The target was an SCP2 domain-containing protein from Nocardiaceae.

Target sequence: MPFVDTERFTEALNLDPEFKIAARFWDAIIRLEIGDETYILVVREGRLKSMAPPAGNNFMTVSRNYDIEVSAPAEEWNRFFQRVPRPFYQDLFSAISRHNFRYGGDMKMFFAYYAALRRLFDFMRSYTRVAEEAK

Starting antibody Fv, numbered sequentially along each chain: VH: QVELVQSGAEVKKPGESLKISCKGSGYPFAFFVLGWVRQAPGKGLEWMGEIFPYNSELEYSPSFQGQVTISADKSISTAYLQWSSLKASDTAMYYCARFKDSYDPEDYWGQGTLVTVSS VL: DIALTQPASVSGSPGQSITISCTGTSSDAEYFEGISWYQQHPGKAPKLMIYEDSKRPSGVSNRFSGSKSGNTASLTISGLQAEDEADYYCSSLHYREDVWVFGGGTKLTVL

Predicted starting complex, target first:
């Protein structure tokens, strides 16, 4: 079962004027790994054009055309996407700095468009199938 | 290259205020958590708290909550540790540090700021 | 109360191997995220020697190794040298309590 309701998330994000402004000049292909699930996000001209699994299942074709990658184990994403996240799970870079989150790819792009990335993940939080965190 | 440079040593009297600084260079300061660590003379290391400068997200050790203020000015890549009223027991070495993360597995520590509080 | 307990001191002769332990004071071992080890020489800032229980940063000698079993982490220094004489601290984040903890420190003496 997909962790993210990608159709509803994409529709909601593309109605958000803050994301549109922050992503206005952003052309990016983002690889998002949530545990075993992989999503390819295509951002063009202030919109999320698509969010889907990679085409095909060919492990021998390792070449990829993505600009940035964000990955973490499923349990870390479950913590990140809680309605009220624990300390330093509230922002992607605080999670990268303090928890088991990884970034790859174009660092300049990541920092230049961080406001758009932050907004994107904030919206995504409402469209995930998180399990309530046990104490 | 990543560098953390702290303000100079301080000699103070009890009851005085103090603000010490830690300036980061060689990296995008606002996007990395920066922490403060205390070491009293002849004692061990104590984590005091940390800040994420981009959004000012803060965490304090319970032992230091309400005792100090951690802040940052990301426009000048500088973090601060501040006391409103110093005590003799605040005599210590204070380090700022950018602890390793998944992007950079290296720690970066400031040189330390010695604070001496005596009458 | 959450603490990381270390022996106050350990000693060894040049060429020997020594081990410094770091033990949680509760049954919360599954809530500690990755143990780090720091070396501190007098008057100097601490230096990260081991992170995530057993990983070494670039530039740290493979004479330093870390392991963790249950509630106890260990730092092992093989081929002990005079410059290894320092204070050593373990450190970890207790995930459930959000407490970042240093151990009390261990003074290593090289005889």

All structures and outcomes here were computed, with each design judged by a score of its predicted interface and not by an assay.

## Design 1: heavy-chain F52N

Heavy-chain Phe52, in CDR-H2, lay against target Phe88, Asp91, Phe93 and Ser94. With F52N, the design came out far behind the starting antibody in the prediction. No reliable binding pose emerged, which suggested that a small polar amide could not replace the ring in this partly aromatic site.

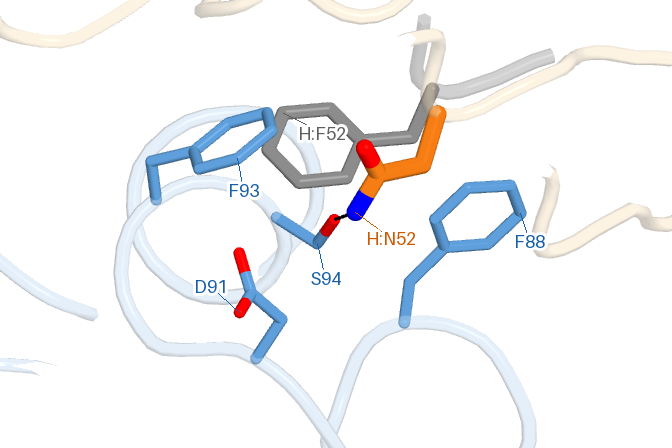
Heavy-chain F52N beside target Phe88, Asp91, Phe93 and Ser94, with the old side chain gray, the new one orange and target residues blue. The close-ups each come from a single predicted structure, whose polar contacts are dashed; the description keeps to bonds found in a majority of the models.

## Design 2: heavy-chain V33E

V33E put an acid in CDR-H1, where heavy-chain Val33 had touched target Phe88, Ser94 and Ser97. The predicted effect was strongly negative, and the starting antibody remained the incumbent. The complex could not be modelled with confidence; a longer, charged side chain was probably hard to bury in the space valine occupied.

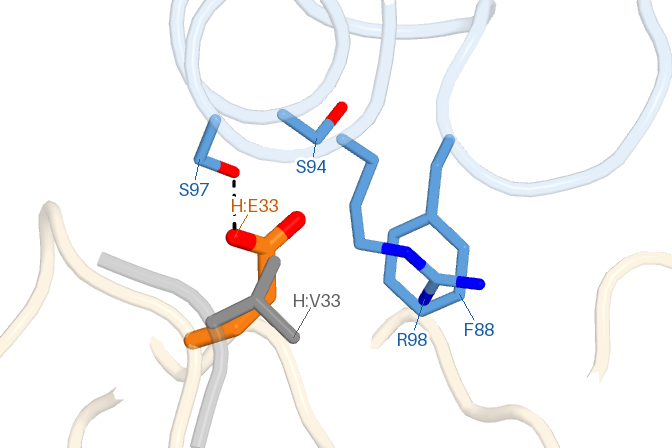
Heavy-chain V33E with target Phe88, Ser94, Ser97 and Arg98.

## Design 3: heavy-chain E57R

In CDR-H2, heavy-chain Glu57 hydrogen-bonded to the backbone of target Phe88 and rested against that residue and Gln90. The charge reversal E57R was far inferior by the score and was dropped. The antibody's placement became uncertain, possibly because arginine's side chain cannot accept a hydrogen bond from a backbone amide as a carboxylate can.

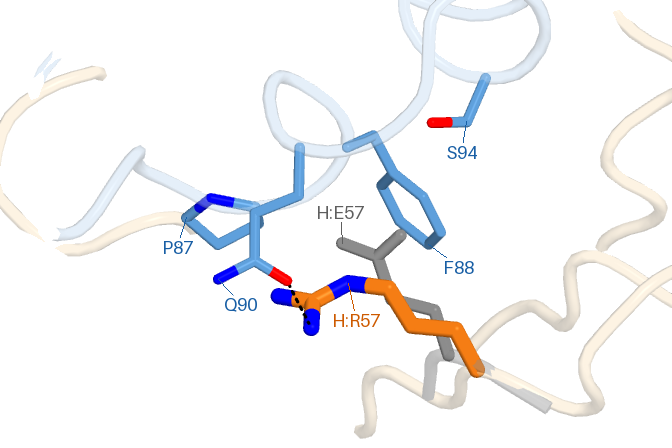
Heavy-chain E57R with target Pro87, Phe88, Gln90 and Ser94.

## Design 4: heavy-chain Y103F

Y103F removed the hydroxyl from heavy-chain Tyr103, a CDR-H3 residue touching target Tyr103 and Met107. This design came out ahead in the prediction and became the incumbent. Phenylalanine kept both contacts and added target Ile96, while heavy-chain Val33 gained a backbone hydrogen bond with target Ser97. The less polar ring likely settled more easily among these hydrophobic side chains.

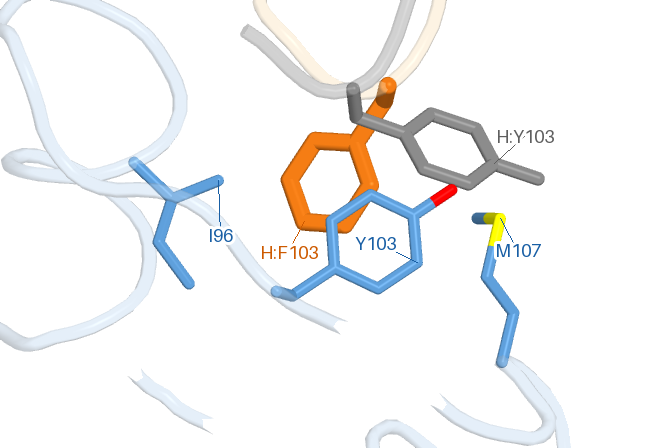
Heavy-chain Y103F with target Ile96, Tyr103 and Met107.

## Design 5: light-chain L93H

Light-chain Leu93, in CDR-L3, only grazed target Arg98 and His99. L93H was predicted to be harmful and was not kept. Histidine made the same marginal contacts, but heavy-chain Val33 now touched target Arg98, and two backbone hydrogen bonds disappeared: heavy-chain Val33 with target Ser97, and light-chain Asp98 with target Arg98. The cost may therefore have come from disturbing neighbouring residues.

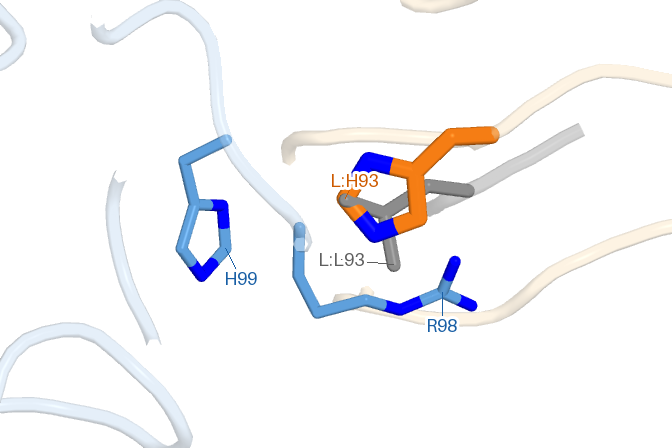
Light-chain L93H with target Arg98 and His99.

## Design 6: heavy-chain F52H

F52H placed a smaller, polar ring where heavy-chain Phe52 met target Phe88, Asp91, Phe93 and Ser94. By the score, the result was far inferior to the incumbent. As with asparagine, there was no dependable pose to inspect. Aromaticity alone seemed insufficient without phenylalanine's size and hydrophobicity.

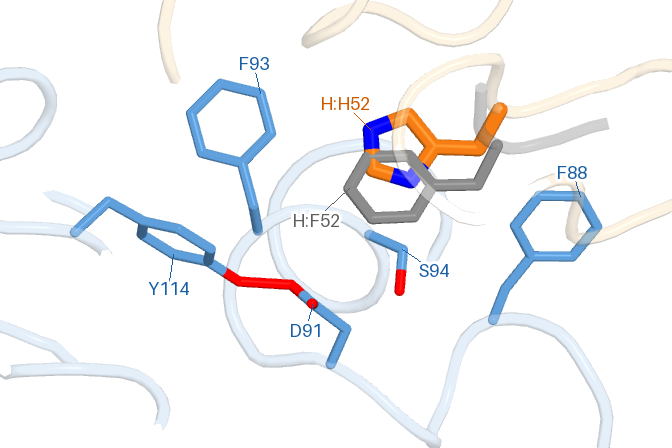
Heavy-chain F52H with target Phe88, Asp91, Phe93, Ser94 and Tyr114.

## Design 7: heavy-chain L58F

L58F enlarged heavy-chain Leu58, a CDR-H2 residue that just brushed target Pro87 and Phe88. The prediction was about level, so the incumbent stayed. Phenylalanine engaged those residues no more closely, suggesting that this position was too peripheral for extra bulk to matter.

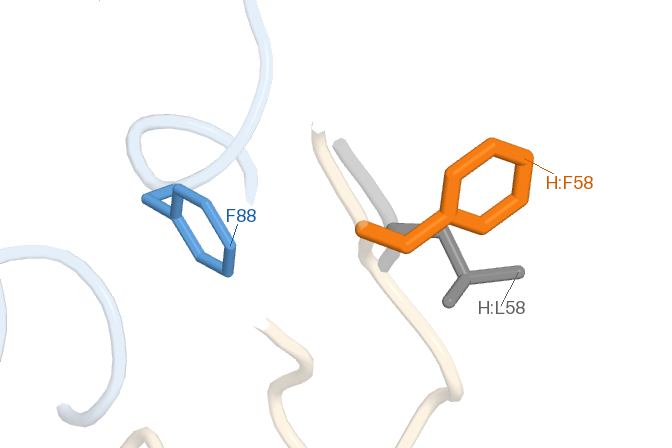
Heavy-chain L58F with target Phe88.

## Design 8: heavy-chain F103E

The incumbent's heavy-chain Phe103 sat against target Ile96, Tyr103 and Met107. F103E had a negative predicted effect, and phenylalanine was retained. Of the three partners, glutamate kept only Tyr103. Heavy-chain Asp101 also lost contact with target Ser97, and heavy-chain Ser102 lost its hydrogen bond to the backbone of target Phe101. A charge apparently suited this nonpolar patch poorly and unsettled the adjacent loop residues.

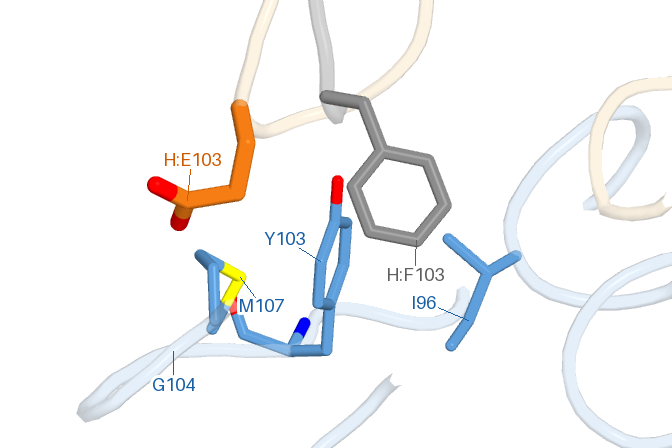
Heavy-chain F103E with target Ile96, Tyr103, Gly104 and Met107.

## Design 9: heavy-chain F31Y

F31Y added a hydroxyl to heavy-chain Phe31, which reached from CDR-H1 to target Phe93, Phe111 and Tyr114. The mutation was predicted to be harmless but offered no clear gain, and it was not adopted. Tyrosine kept all three partners, although heavy-chain Glu50 lost its packing against target Arg98. The aromatic cluster seemed to accommodate the hydroxyl without making use of it.

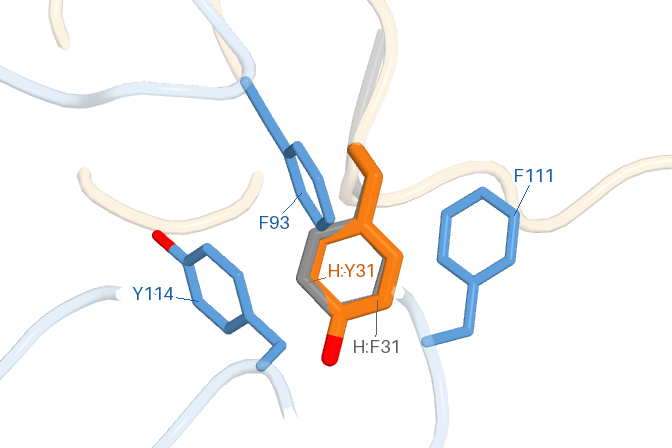
Heavy-chain F31Y with target Phe93, Phe111 and Tyr114.

## Design 10: heavy-chain E50L

Heavy-chain Glu50, in CDR-H2, contacted target Phe88 and Arg98 and formed a salt bridge with the arginine. E50L fell behind the incumbent in the prediction. Leucine still touched both residues but could not pair with the charge, and the backbone hydrogen bond between heavy-chain Val33 and target Ser97 was lost. Packing alone probably could not compensate for these polar interactions.

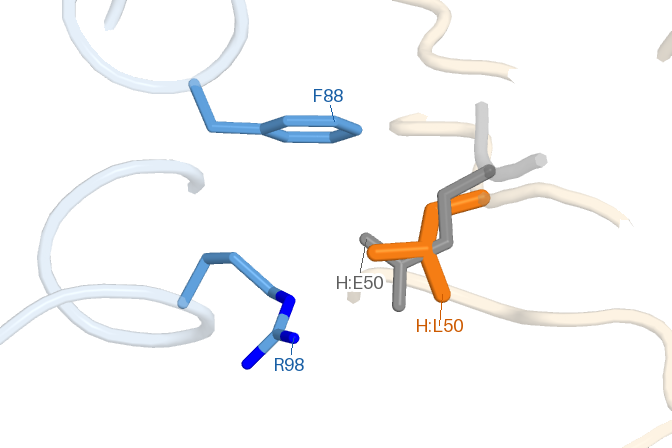
Heavy-chain E50L with target Phe88 and Arg98.

## Design 11: light-chain W100Y

W100Y substituted a smaller aromatic for light-chain Trp100, which leaned on target Arg98 from CDR-L3. The predicted effect was roughly neutral, leaving the incumbent in place. Tyrosine preserved the contact, so either ring appeared to give the arginine an adequate surface.

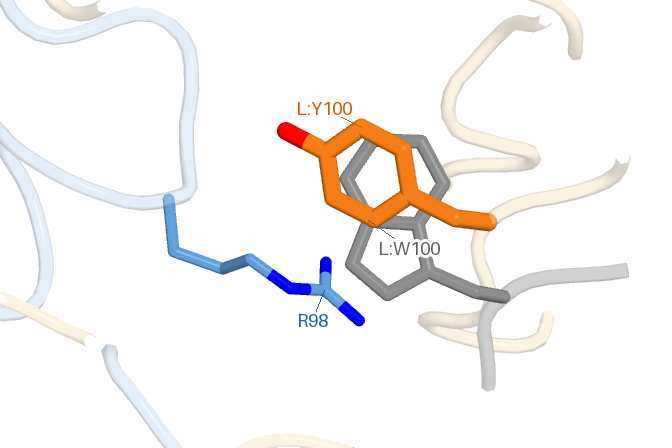
Light-chain W100Y with target Arg98.

## Design 12: heavy-chain F31L

F31L put a branched aliphatic side chain where heavy-chain Phe31 touched target Phe93, Phe111 and Tyr114. It was superior by the score, making heavy-chain Y103F + F31L the incumbent. Leucine held all three contacts, while heavy-chain Ser102 lost its hydrogen bond to the backbone of target Phe101 and heavy-chain Phe103 lost target Met107. These changes did not explain the gain, though leucine may have fitted the cluster more comfortably than either larger ring.

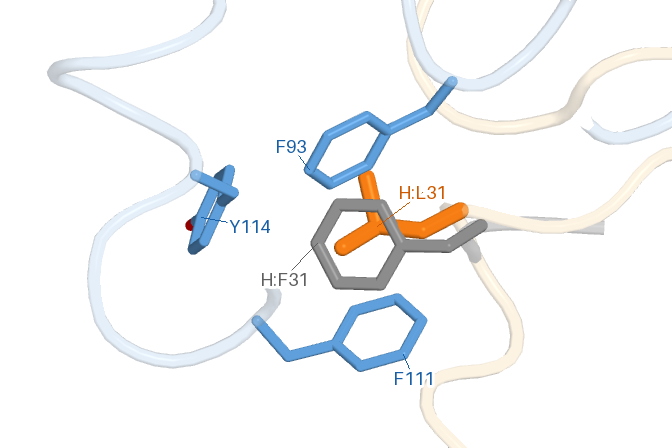
Heavy-chain F31L with target Phe93, Phe111 and Tyr114.

## Design 13: heavy-chain F32I

The next CDR-H1 residue, heavy-chain Phe32, rested on target Phe111. F32I was predicted to be helpful and was carried forward into the incumbent. Isoleucine only skimmed target Ser97 and Phe111, so direct contact did not account for the benefit. Removing bulk may have let nearby residues seat better.

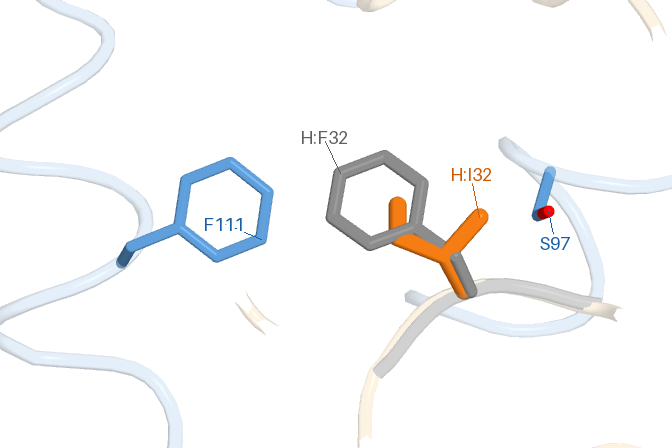
Heavy-chain F32I with target Ser97 and Phe111.

## Design 14: heavy-chain F52L

F52L exchanged the ring of heavy-chain Phe52, still against target Phe88, Asp91, Phe93 and Ser94, for an aliphatic side chain. The design came out far behind in the prediction, and the incumbent stood. Leucine touched Asp91 and Ser94 but lost both target phenylalanines. Heavy-chain Ile32 gained contact with target Phe111, while heavy-chain Val33 lost its backbone hydrogen bond with target Ser97. Together with asparagine and histidine, this result pointed to a need for a large, flat, nonpolar ring.

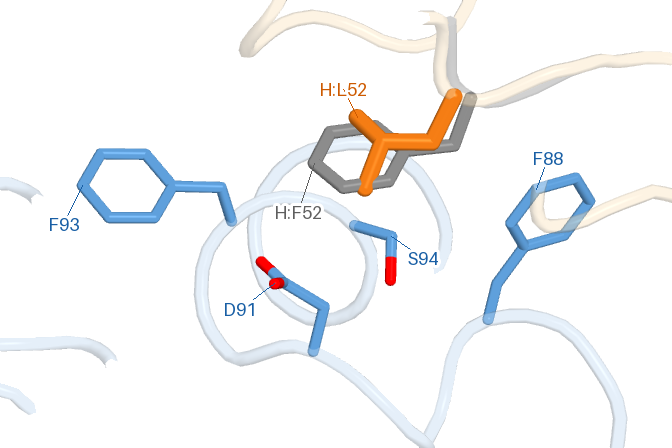
Heavy-chain F52L with target Phe88, Asp91, Phe93 and Ser94.

## The final design and the target's preferences

The best design carried heavy-chain F31L + F32I + Y103F. It was far superior to the starting antibody by the score, and its interface was predicted with confidence.

Final sequence: VH: QVELVQSGAEVKKPGESLKISCKGSGYPFALIVLGWVRQAPGKGLEWMGEIFPYNSELEYSPSFQGQVTISADKSISTAYLQWSSLKASDTAMYYCARFKDSFDPEDYWGQGTLVTVSS VL: DIALTQPASVSGSPGQSITISCTGTSSDAEYFEGISWYQQHPGKAPKLMIYEDSKRPSGVSNRFSGSKSGNTASLTISGLQAEDEADYYCSSLHYREDVWVFGGGTKLTVL

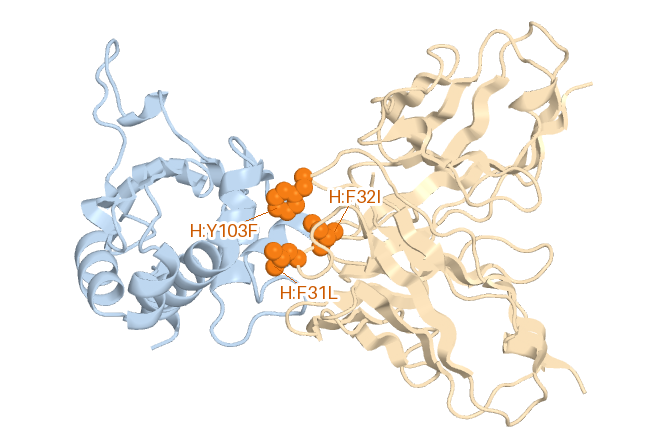
The whole final complex, with the target pale blue, the antibody pale orange and the side chains of heavy-chain F31L + F32I + Y103F as orange spheres.

The predictions favored an interface carried mainly by the heavy chain, with Phe52, a compact Val33 and a hydrogen-bonding Glu57 gathered around target Phe88. At heavy-chain position 103 they preferred a nonpolar ring, which in the final model reached target Phe93, Ile96, Tyr103, Phe110 and Phe111. At heavy-chain positions 31 and 32, branched aliphatic side chains did better than rings. Target Arg98 was best served by an acid at heavy-chain position 50 and leucine at light-chain position 93, with either tryptophan or tyrosine at light-chain position 100.

The predictions weighed most heavily against shrinking heavy-chain Phe52, placing an acid at heavy-chain position 33 or reversing the charge of heavy-chain Glu57. Less severely, they disfavored an acid at heavy-chain position 103, histidine at light-chain position 93 and loss of the salt bridge to target Arg98.